# Reading an antibody's interface with Rpo11

The starting design is an antibody Fv modelled against Rpo11, a subunit of the DNA-directed RNA polymerase of Pyrobaculum aerophilum. Every structure and binding outcome here is computed, with no measurement behind it.

Target: MSPVLRLEILKLDDKYLELKAKGETYTLFSPLVEYLSNDPDVEYVQFDVDHPLQENAYFKLKVKRGNPLEAIQRAVNAILSDLEELERGFFS

Starting design: VH: QVQLVQSGAEVKKPGASVKVSCKAFGYTSTTDVIHWVRQAPGQGLEWVGWIIPAVGKTNYAQKFQGRVTMTRDTSISTAYMELSRLRSDDTAVYYCARSTIFRFAFGIWGQGTMVTVSS VL: DIQMTQSPSSVSASVGDRVTIACRASESIDYDLNWYQQRPGKAPQLLIYAAKRLQSGVPSRFSGSGSGTDFTLTINSLQPEDFATYYCQQNYSSPLTFGGGTKLEIK

Structure prediction before any mutation:
């Protein structure tokens, strides 16, 4: 049984966010990075594993405009909206 | 099971300051955000700002910049909002509410603290 | 600042009716729109987030739709406990802003 995903804010300023993640990480961060990389207000987004066998991973986000939390929320909401539409398509 | 409990009602004179507390009970996370929202009698909702208790970072609505200070004491799971140089139009119920950094939707609200500013 | 405009400001309806409340943002906010219900004397409660997702525990008679600038909250088969004021709120950019509210009265 893997531990629940644990997140720690390593750095947050007006234009930059860095999170440390432990636990199951690919399911949450892979789609998040994909959506953020297409956001015109995002300068840089990256998700890295510190060591291949370690559970530690790092999410890094820098924005050109606004703040990083706004960008994350747009991405999360877009992911949720797209999942709802896909699910409805299977049942209609 | 998460609950936010706020400090009691306050009556203040113009020019004074007020400090409202918001204590979290139940599970908390380092990615939690505490928002402060006020509602003047008979009026709508107005966002004041947020604090991320784990790191102490804040963001204030420009209208309150210079008069509001948000702090926290993580040892007792409590966030604070202090509003200074009070005016009569600061009379409102002040709510704390919780979200995560991933979604600024306020799923858990405190019960509200009435602050009355009267001469 | 992003202004949120709700309409109507108040509405009276009967139990069993369908009620629709509109919310318009002054600029595109994608899907960054939440809906709250506030009963008299109580704190607001989240109904809908991400424009159309139902908060846990909220009855399925509530639904949200829209994106960009135009959003709608729909209550199907209105119940007596739905008497409240409803607010939209954008979380696209700071400052977070609310609509002016829509008061729903049950006849």
């Amino acid at each position: 049984m893997s531990p629940v995903l644990r997140l720690e804010i390593l750095k947050l300023d007006d234009k930059y966010l860095e999170l440390k993640a432990k636990g199951e990480t690919y399911t949450l961060f892979s789609p998040l990075v994909e959506y953020l990389s297409n956001d015109p207000d995002v300068e840089y987004v990256q998700f890295d594993v510190d060591h291949p066998l370690q559970e530690n991973a790092y999410f890094k986000l820098k924005v050109k405009r606004g703040n990083p939390l706004e960008a994350i929320q747009r991405a999360v909401n877009a992911i949720l909206s797209d999942l709802e539409e896909l699910e409805r398509g299977f049942f209609s | 099971q998460v609950q936010l409990v706020q400090s009691g009602a306050e009556v203040k004179k113009p020019g004074a300051s007020v400090k409202v507390s918001c204590k979290a009970f139940g599970y908390t996370s380092t990615t939690d955000v505490i928002h402060w929202v006020r509602q003047a009698p008979g009026q709508g909702l107005e966002w004041v700002g947020w604090i991320i208790p784990a790191v102490g970072k804040t963001n204030y609505a420009q209208k309150f910049q210079g008069r509001v200070t948000m702090t926290r004491d993580t040892s007792i799971s409590t966030a604070y909002m202090e509003l200074s140089r009070l005016r009569s139009d600061d009379t409102a119920v002040y709510y704390c509410a919780r979200s995560t950094i991933f979604r600024f939707a306020f799923g858990i609200w405190g019960q509200g603290t009435m602050v009355t500013v009267s001469s | 600042d992003i202004q949120m405009t709700q309409s109507p400001s108040s509405v009276s309806a009967s139990v069993g009716d369908r009620v629709t409340i509109a919310c318009r943002a002054s600029e595109s906010i994608d899907y960054d729109l939440n809906w709250y219900q506030q009963r008299p004397g109580k704190a607001p409660q989240l109904l809908i987030y991400a424009a159309k997702r139902l908060q846990s525990g909220v009855p399925s008679r509530f639904s949200g739709s829209g994106s960009g600038t135009d959003f709608t909250l729909t209550i199907n088969s209105l119940q007596p406990e739905d008497f409240a004021t409803y607010y939209c709120q954008q979380n696209y950019s700071s400052p977070l802003t609310f609509g002016g509210g829509t008061k729903l009265e049950i006849k």

Binder residues carry H: or L: for the heavy or light chain, and target residues have no prefix. Numbering runs sequentially along each chain.

CDR-H1 and CDR-H2 lie against target strand residues Leu7, Ile9 and Leu12. CDR-H3 reaches Leu19, Leu69 and Ile72, where strand meets helix, and the light chain follows that helix from Glu70 to Ser81.

## The strand edge and hydrophobic centre

Round 1 pairs H:T30D with L:S93T. H:Thr30 hydrogen-bonds to Leu7's backbone, and L:Ser93 grazes Glu70. Is this a gain or a loss for binding?

Prediction: Seemingly a slight gain, giving a new running best. H:Asp30 rests against Glu8 and bonds to Ile9's backbone, while L:Thr93 bonds to Glu70. Either substitution could help.

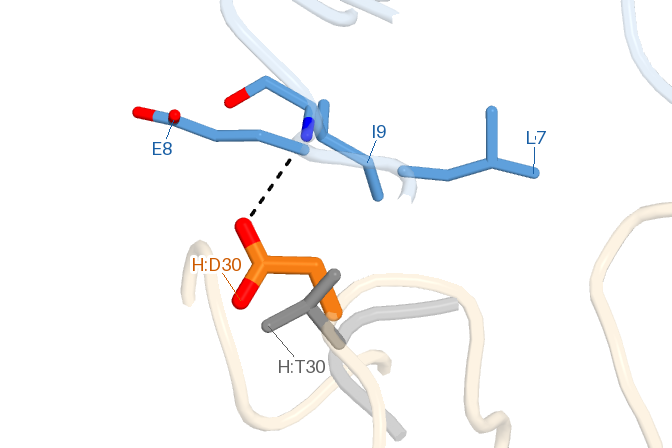
H:T30D beside Leu7, Glu8 and Ile9, with the old side chain gray, the new one orange and target residues blue. In every panel, a dashed line is a polar contact in that particular model; the discussion ignores those that don't recur across predictions.

Round 2 tries H:F104H and L:T93K. H:Phe104 lies against Gln73 and bonds to it through its backbone, while L:Thr93 bonds to Glu70. What happens to affinity?

Prediction: It falls, so neither is kept. Histidine still bonds to Gln73, but lysine hardly meets Glu70 despite their opposite charges. That lost bond, and contacts lost at Leu19 and Asn77, may explain the decline.

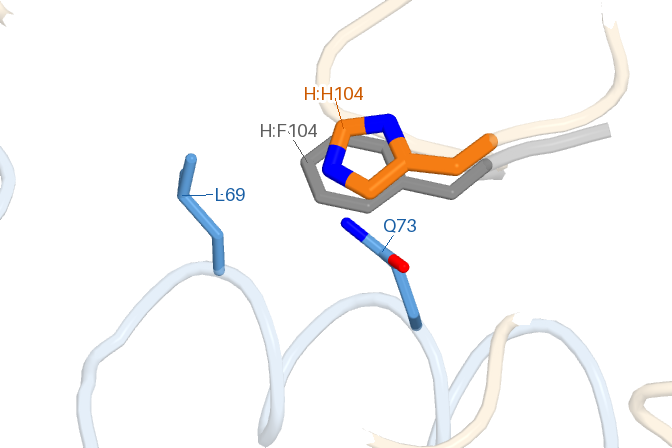
H:F104H beside Leu69 and Gln73.

Round 3 introduces H:T31D and L:Y92D, where threonine touches Leu7 and tyrosine leans on Arg74. Does this make a weaker binder?

Prediction: Yes, weaker, and both are dropped. H:Asp31 still touches Leu7, but L:Asp92 scarcely reaches Arg74, and its neighbours lose bonds to Glu70 and Gln73. A short acid probably cannot replace the ring's broad surface.

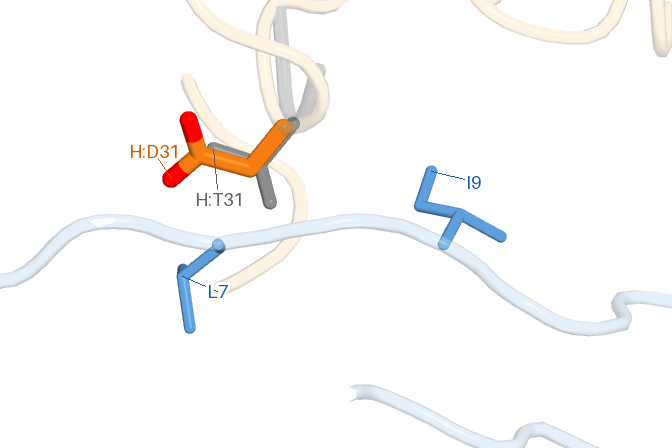
H:T31D beside Leu7 and Ile9.

Round 4 makes H:S29V and H:I52A. The serine only brushes Leu7, and the isoleucine brushes Ile9, Leu12 and Leu69. Does the variant hold on as well as before?

Prediction: Yes, and even better, so both carry forward. Neither new residue makes much contact, but H:Trp50 and H:Val55 now meet Leu12, and H:Lys57 meets Asp13. The benefit may come indirectly, from how the loops settle.

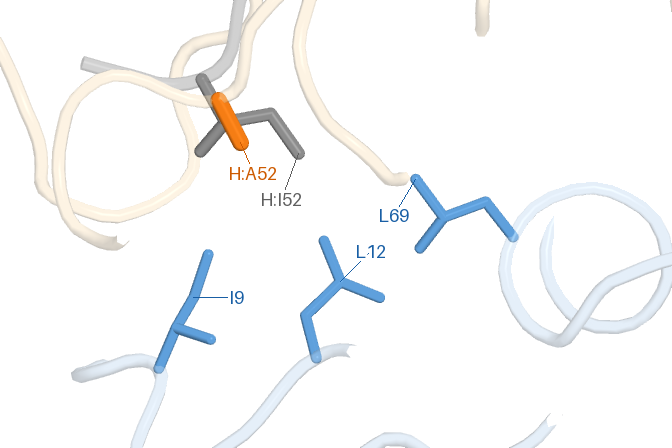
H:I52A beside Ile9, Leu12 and Leu69.

Round 5 combines H:I101H and L:T93N. H:Ile101 nestles against Leu19 and Leu69, its backbone bonding to Gln73, while L:Thr93 bonds to Glu70. Would binding be better or worse?

Prediction: Far worse, apparently, and the running best stands. The binder can no longer be placed reliably. A polar ring probably suits the leucine patch poorly, though the asparagine may contribute.

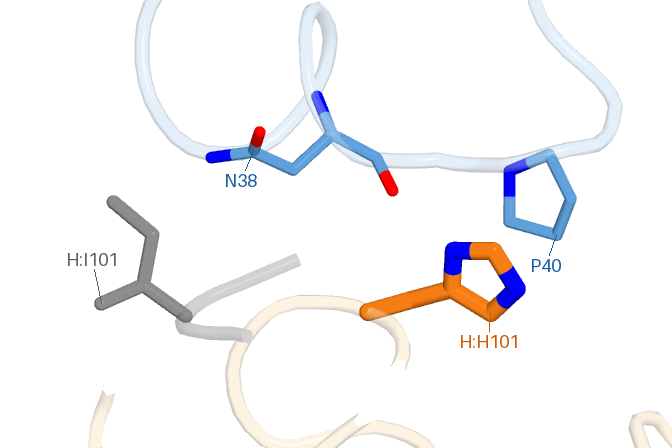
H:I101H with target Asn38 and Pro40, the old binder laid onto the new pose.

Round 6 tries H:D30T and H:I101L. The aspartate contacts Glu8 and Ile9, and the isoleucine Leu19, Leu69 and Gln73. Would you call this a gain or a loss?

Prediction: Seemingly a loss, so neither stays. Threonine returns to Leu7's backbone, and leucine trades Leu19 for Ile9. Side-chain shape may matter at H:101, but the substitutions cannot be separated.

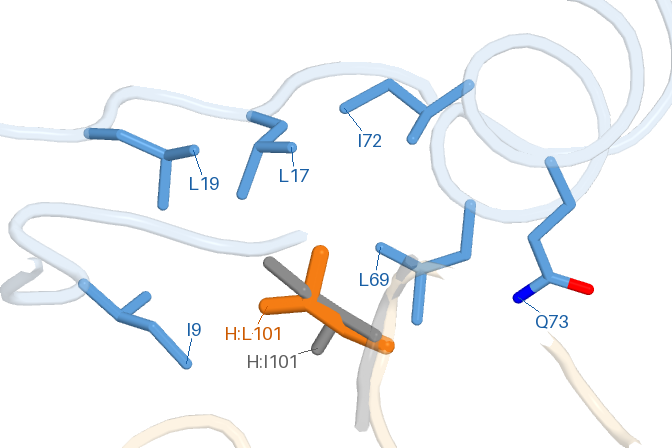
H:I101L among Ile9, Leu19, Leu69 and Gln73.

## The helix face and the Asp14 loop

Round 7 pairs H:R103L with L:N91S. The arginine skims Gln73, Val76, Asn77 and Leu80, and the asparagine bonds to Gln73. What does this do to affinity?

Prediction: It raises it, and both join the running best. H:Leu103 settles against Leu80, while L:Ser91 gives up the Gln73 bond. Matching a nonpolar side chain to a nonpolar surface plausibly outweighs that loss.

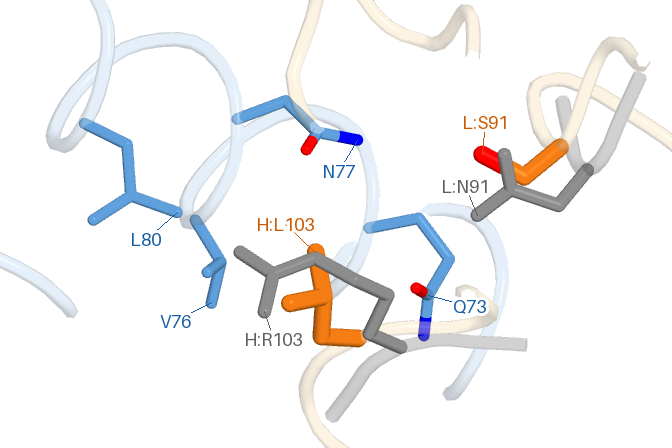
H:R103L and L:N91S beside Gln73, Val76, Asn77 and Leu80.

Round 8 makes H:K57Y and L:S91T. The lysine lies along Leu12 and Asp13 and forms a salt bridge with Asp14, while the serine grazes Gln73 and Asn77. Is the binder weaker?

Prediction: No, slightly stronger, and both are kept. H:Tyr57 covers Leu12 through Asp14, bonding to Asp14's backbone and side chain, which may offset the lost salt bridge. L:Thr91 still makes little contact.

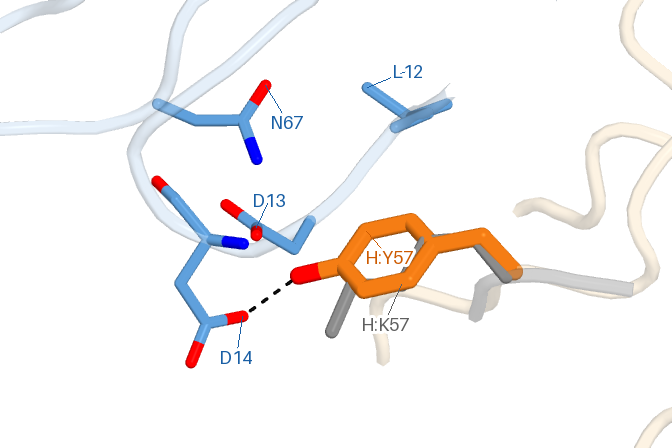
H:K57Y beside Leu12, Asp13 and Asp14.

Round 9 tests H:A52I and L:D32N. The alanine brushes Leu12, while the aspartate touches Gln73 and Arg74 and bonds to Asn77. Does the variant still hold on as well?

Prediction: Yes, about as well, so the running best is unchanged. Isoleucine meets Leu12 and Leu69 as H:Trp50 loses Leu12, perhaps an even trade. Asparagine keeps the Asn77 bond, which seems not to need a charge.

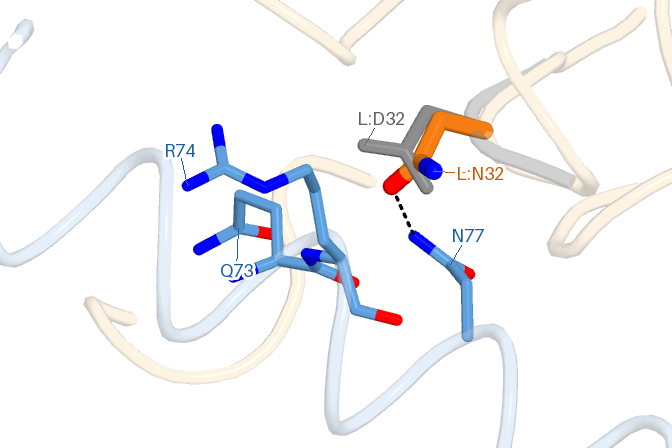
L:D32N beside Gln73, Arg74 and Asn77.

Round 10 combines H:Y57K with L:D32N, replacing hydrogen-bond partners of Asp14 and Asn77, respectively. Would it bind better or worse?

Prediction: Neither, it should be similar, and the pair is set aside. Lysine restores the Asp14 salt bridge and asparagine bonds to Asn77, suggesting that any advantage of tyrosine is small.

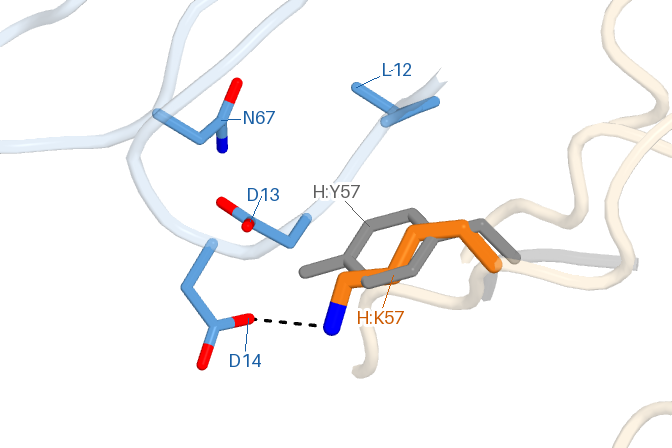
H:Y57K beside Leu12, Asp13 and Asp14.

## Across the centre and its rim

Round 11 applies H:D30T and H:I101L to the present running best, where the aspartate still meets Glu8 and Ile9, and the isoleucine Leu19 and Leu69. Is it a gain or a loss here?

Prediction: Seemingly a loss, and both are dropped. Threonine again shifts to Leu7 and leucine leaves Leu19, while H:Leu103 also loses Leu80. The repeat suggests that this pair fits less well in either setting.

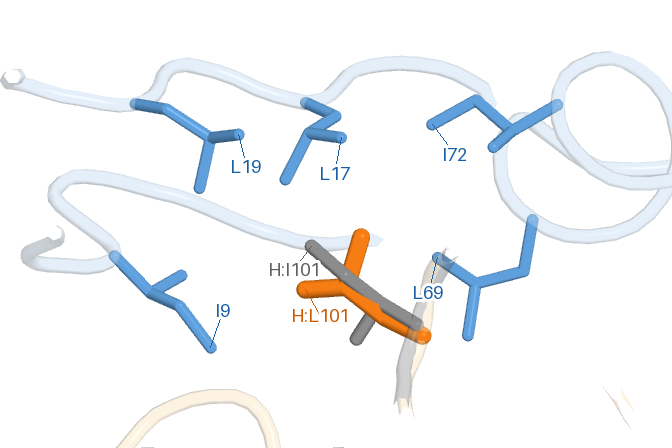
H:I101L among Ile9, Leu19, Leu69 and Ile72.

Round 12 pairs H:Y57K with L:T93S, where tyrosine bonds to Asp14 and threonine to Glu70. How does affinity respond?

Prediction: It stays about level, and the running best remains. Lysine pairs with Asp14, and L:Ser93 loses the Glu70 bond. Neighbouring L:Ser94 gains one, possibly compensating.

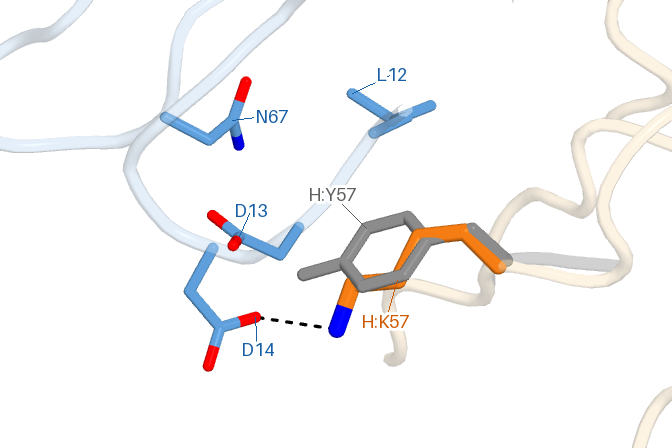
H:Y57K with Leu12, Asp13, Asp14 and Asn67.

Round 13 introduces H:Y27F and L:A50H. The tyrosine has no lasting target contact, and the alanine sits against Asn77 and Leu80. Does this weaken binding?

Prediction: Yes, greatly, so neither is kept. H:Phe27 stays off the target, while L:His50 bonds to Asn77 and Ser81. However, H:Leu103 loses Leu80 and H:Phe102 loses Ile72, so the bulkier histidine may disturb the surrounding fit.

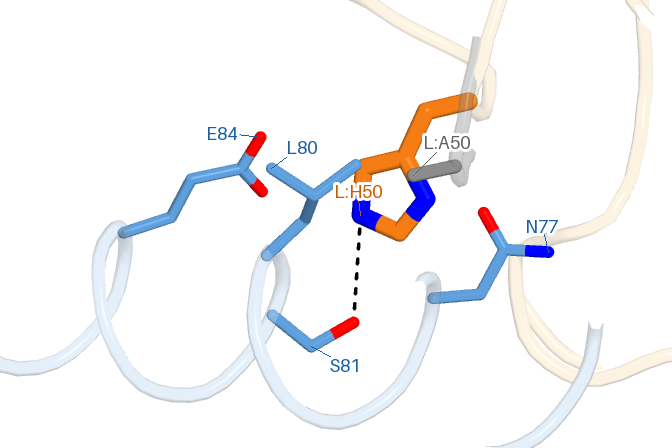
L:A50H beside Asn77, Leu80, Ser81 and Glu84.

Round 14 makes H:D30Y and L:S94Y. The aspartate touches Glu8 and bonds to Ile9's backbone, and the serine's backbone bonds to Glu70. Does the variant hold on as before?

Prediction: No, it holds on less well and is dropped. L:Tyr94 adds contacts with Asn67, but H:Tyr30 lies on Glu8 and Ile9 without the backbone bond. That loss and the shifted heavy-chain packing may outweigh the additions.

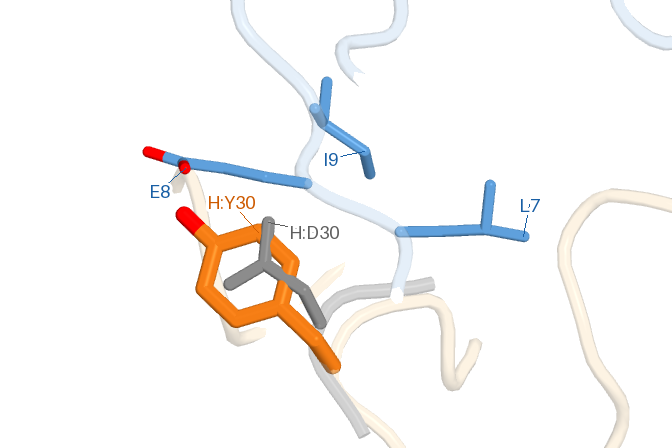
H:D30Y beside Leu7, Glu8 and Ile9.

Round 15 tries H:L103H and L:T93R. The leucine rests on Leu80, and the threonine bonds to Glu70. Would binding be better or worse?

Prediction: Slightly worse, apparently, so neither stays. H:His103 touches Val76 and bonds to Gln73 and Asn77 but leaves Leu80, while arginine only grazes Glu70. The new bonds seem not quite to repay those losses.

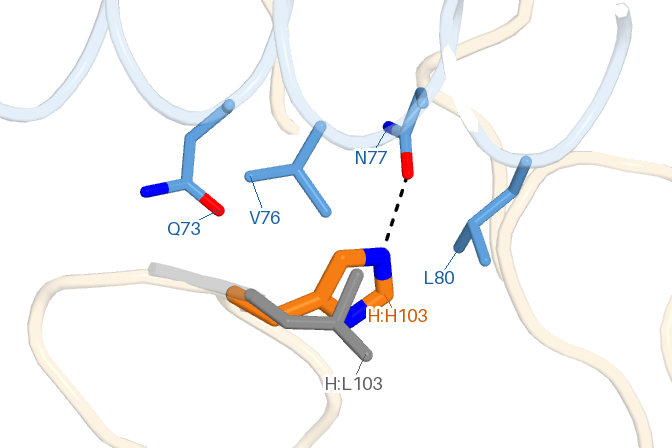
H:L103H beside Gln73, Val76, Asn77 and Leu80.

## The whole interface

The overall best comes from round 8 and is predicted to bind far better than the start, with a confidently modelled interface. It carries H:S29V, H:T30D, H:I52A, H:K57Y, H:R103L, L:N91T and L:S93T.

Final design: VH: QVQLVQSGAEVKKPGASVKVSCKAFGYTVDTDVIHWVRQAPGQGLEWVGWIAPAVGYTNYAQKFQGRVTMTRDTSISTAYMELSRLRSDDTAVYYCARSTIFLFAFGIWGQGTMVTVSS VL: DIQMTQSPSSVSASVGDRVTIACRASESIDYDLNWYQQRPGKAPQLLIYAAKRLQSGVPSRFSGSGSGTDFTLTINSLQPEDFATYYCQQTYTSPLTFGGGTKLEIK

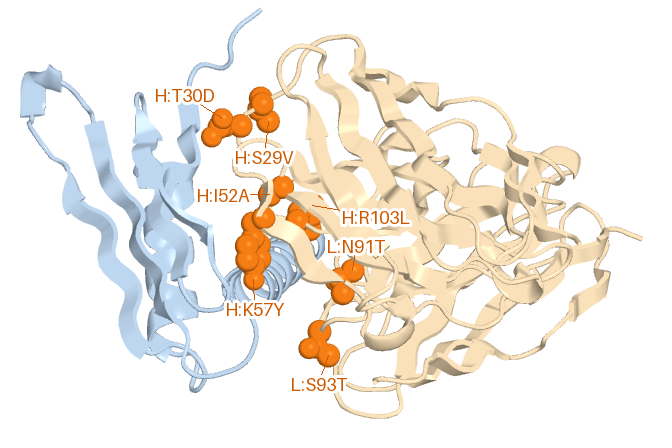
The final complex, with the target pale blue, the binder pale orange and side chains that differ from the start as orange spheres.

Because substitutions come in pairs, preferences at single positions remain inferences. The predictions favor a hydrophobic CDR-H3, with H:Ile101, H:Phe102 and H:Phe104 covering the patch around Leu19, Leu69 and Ile72, and H:Leu103 on Leu80.

Around that centre, they favor H:Asp30 bonding to the strand backbone, an aromatic L:Tyr92 against Arg74, and a small hydroxyl side chain at L:93 near Glu70. Tyrosine or lysine appears acceptable at H:57, as does aspartate or asparagine at L:32.

They argue against histidine in the hydrophobic centre, bulk at L:50 and long positive side chains at L:93. In these models, an extra hydrogen bond or an opposite charge is no dependable replacement for close packing.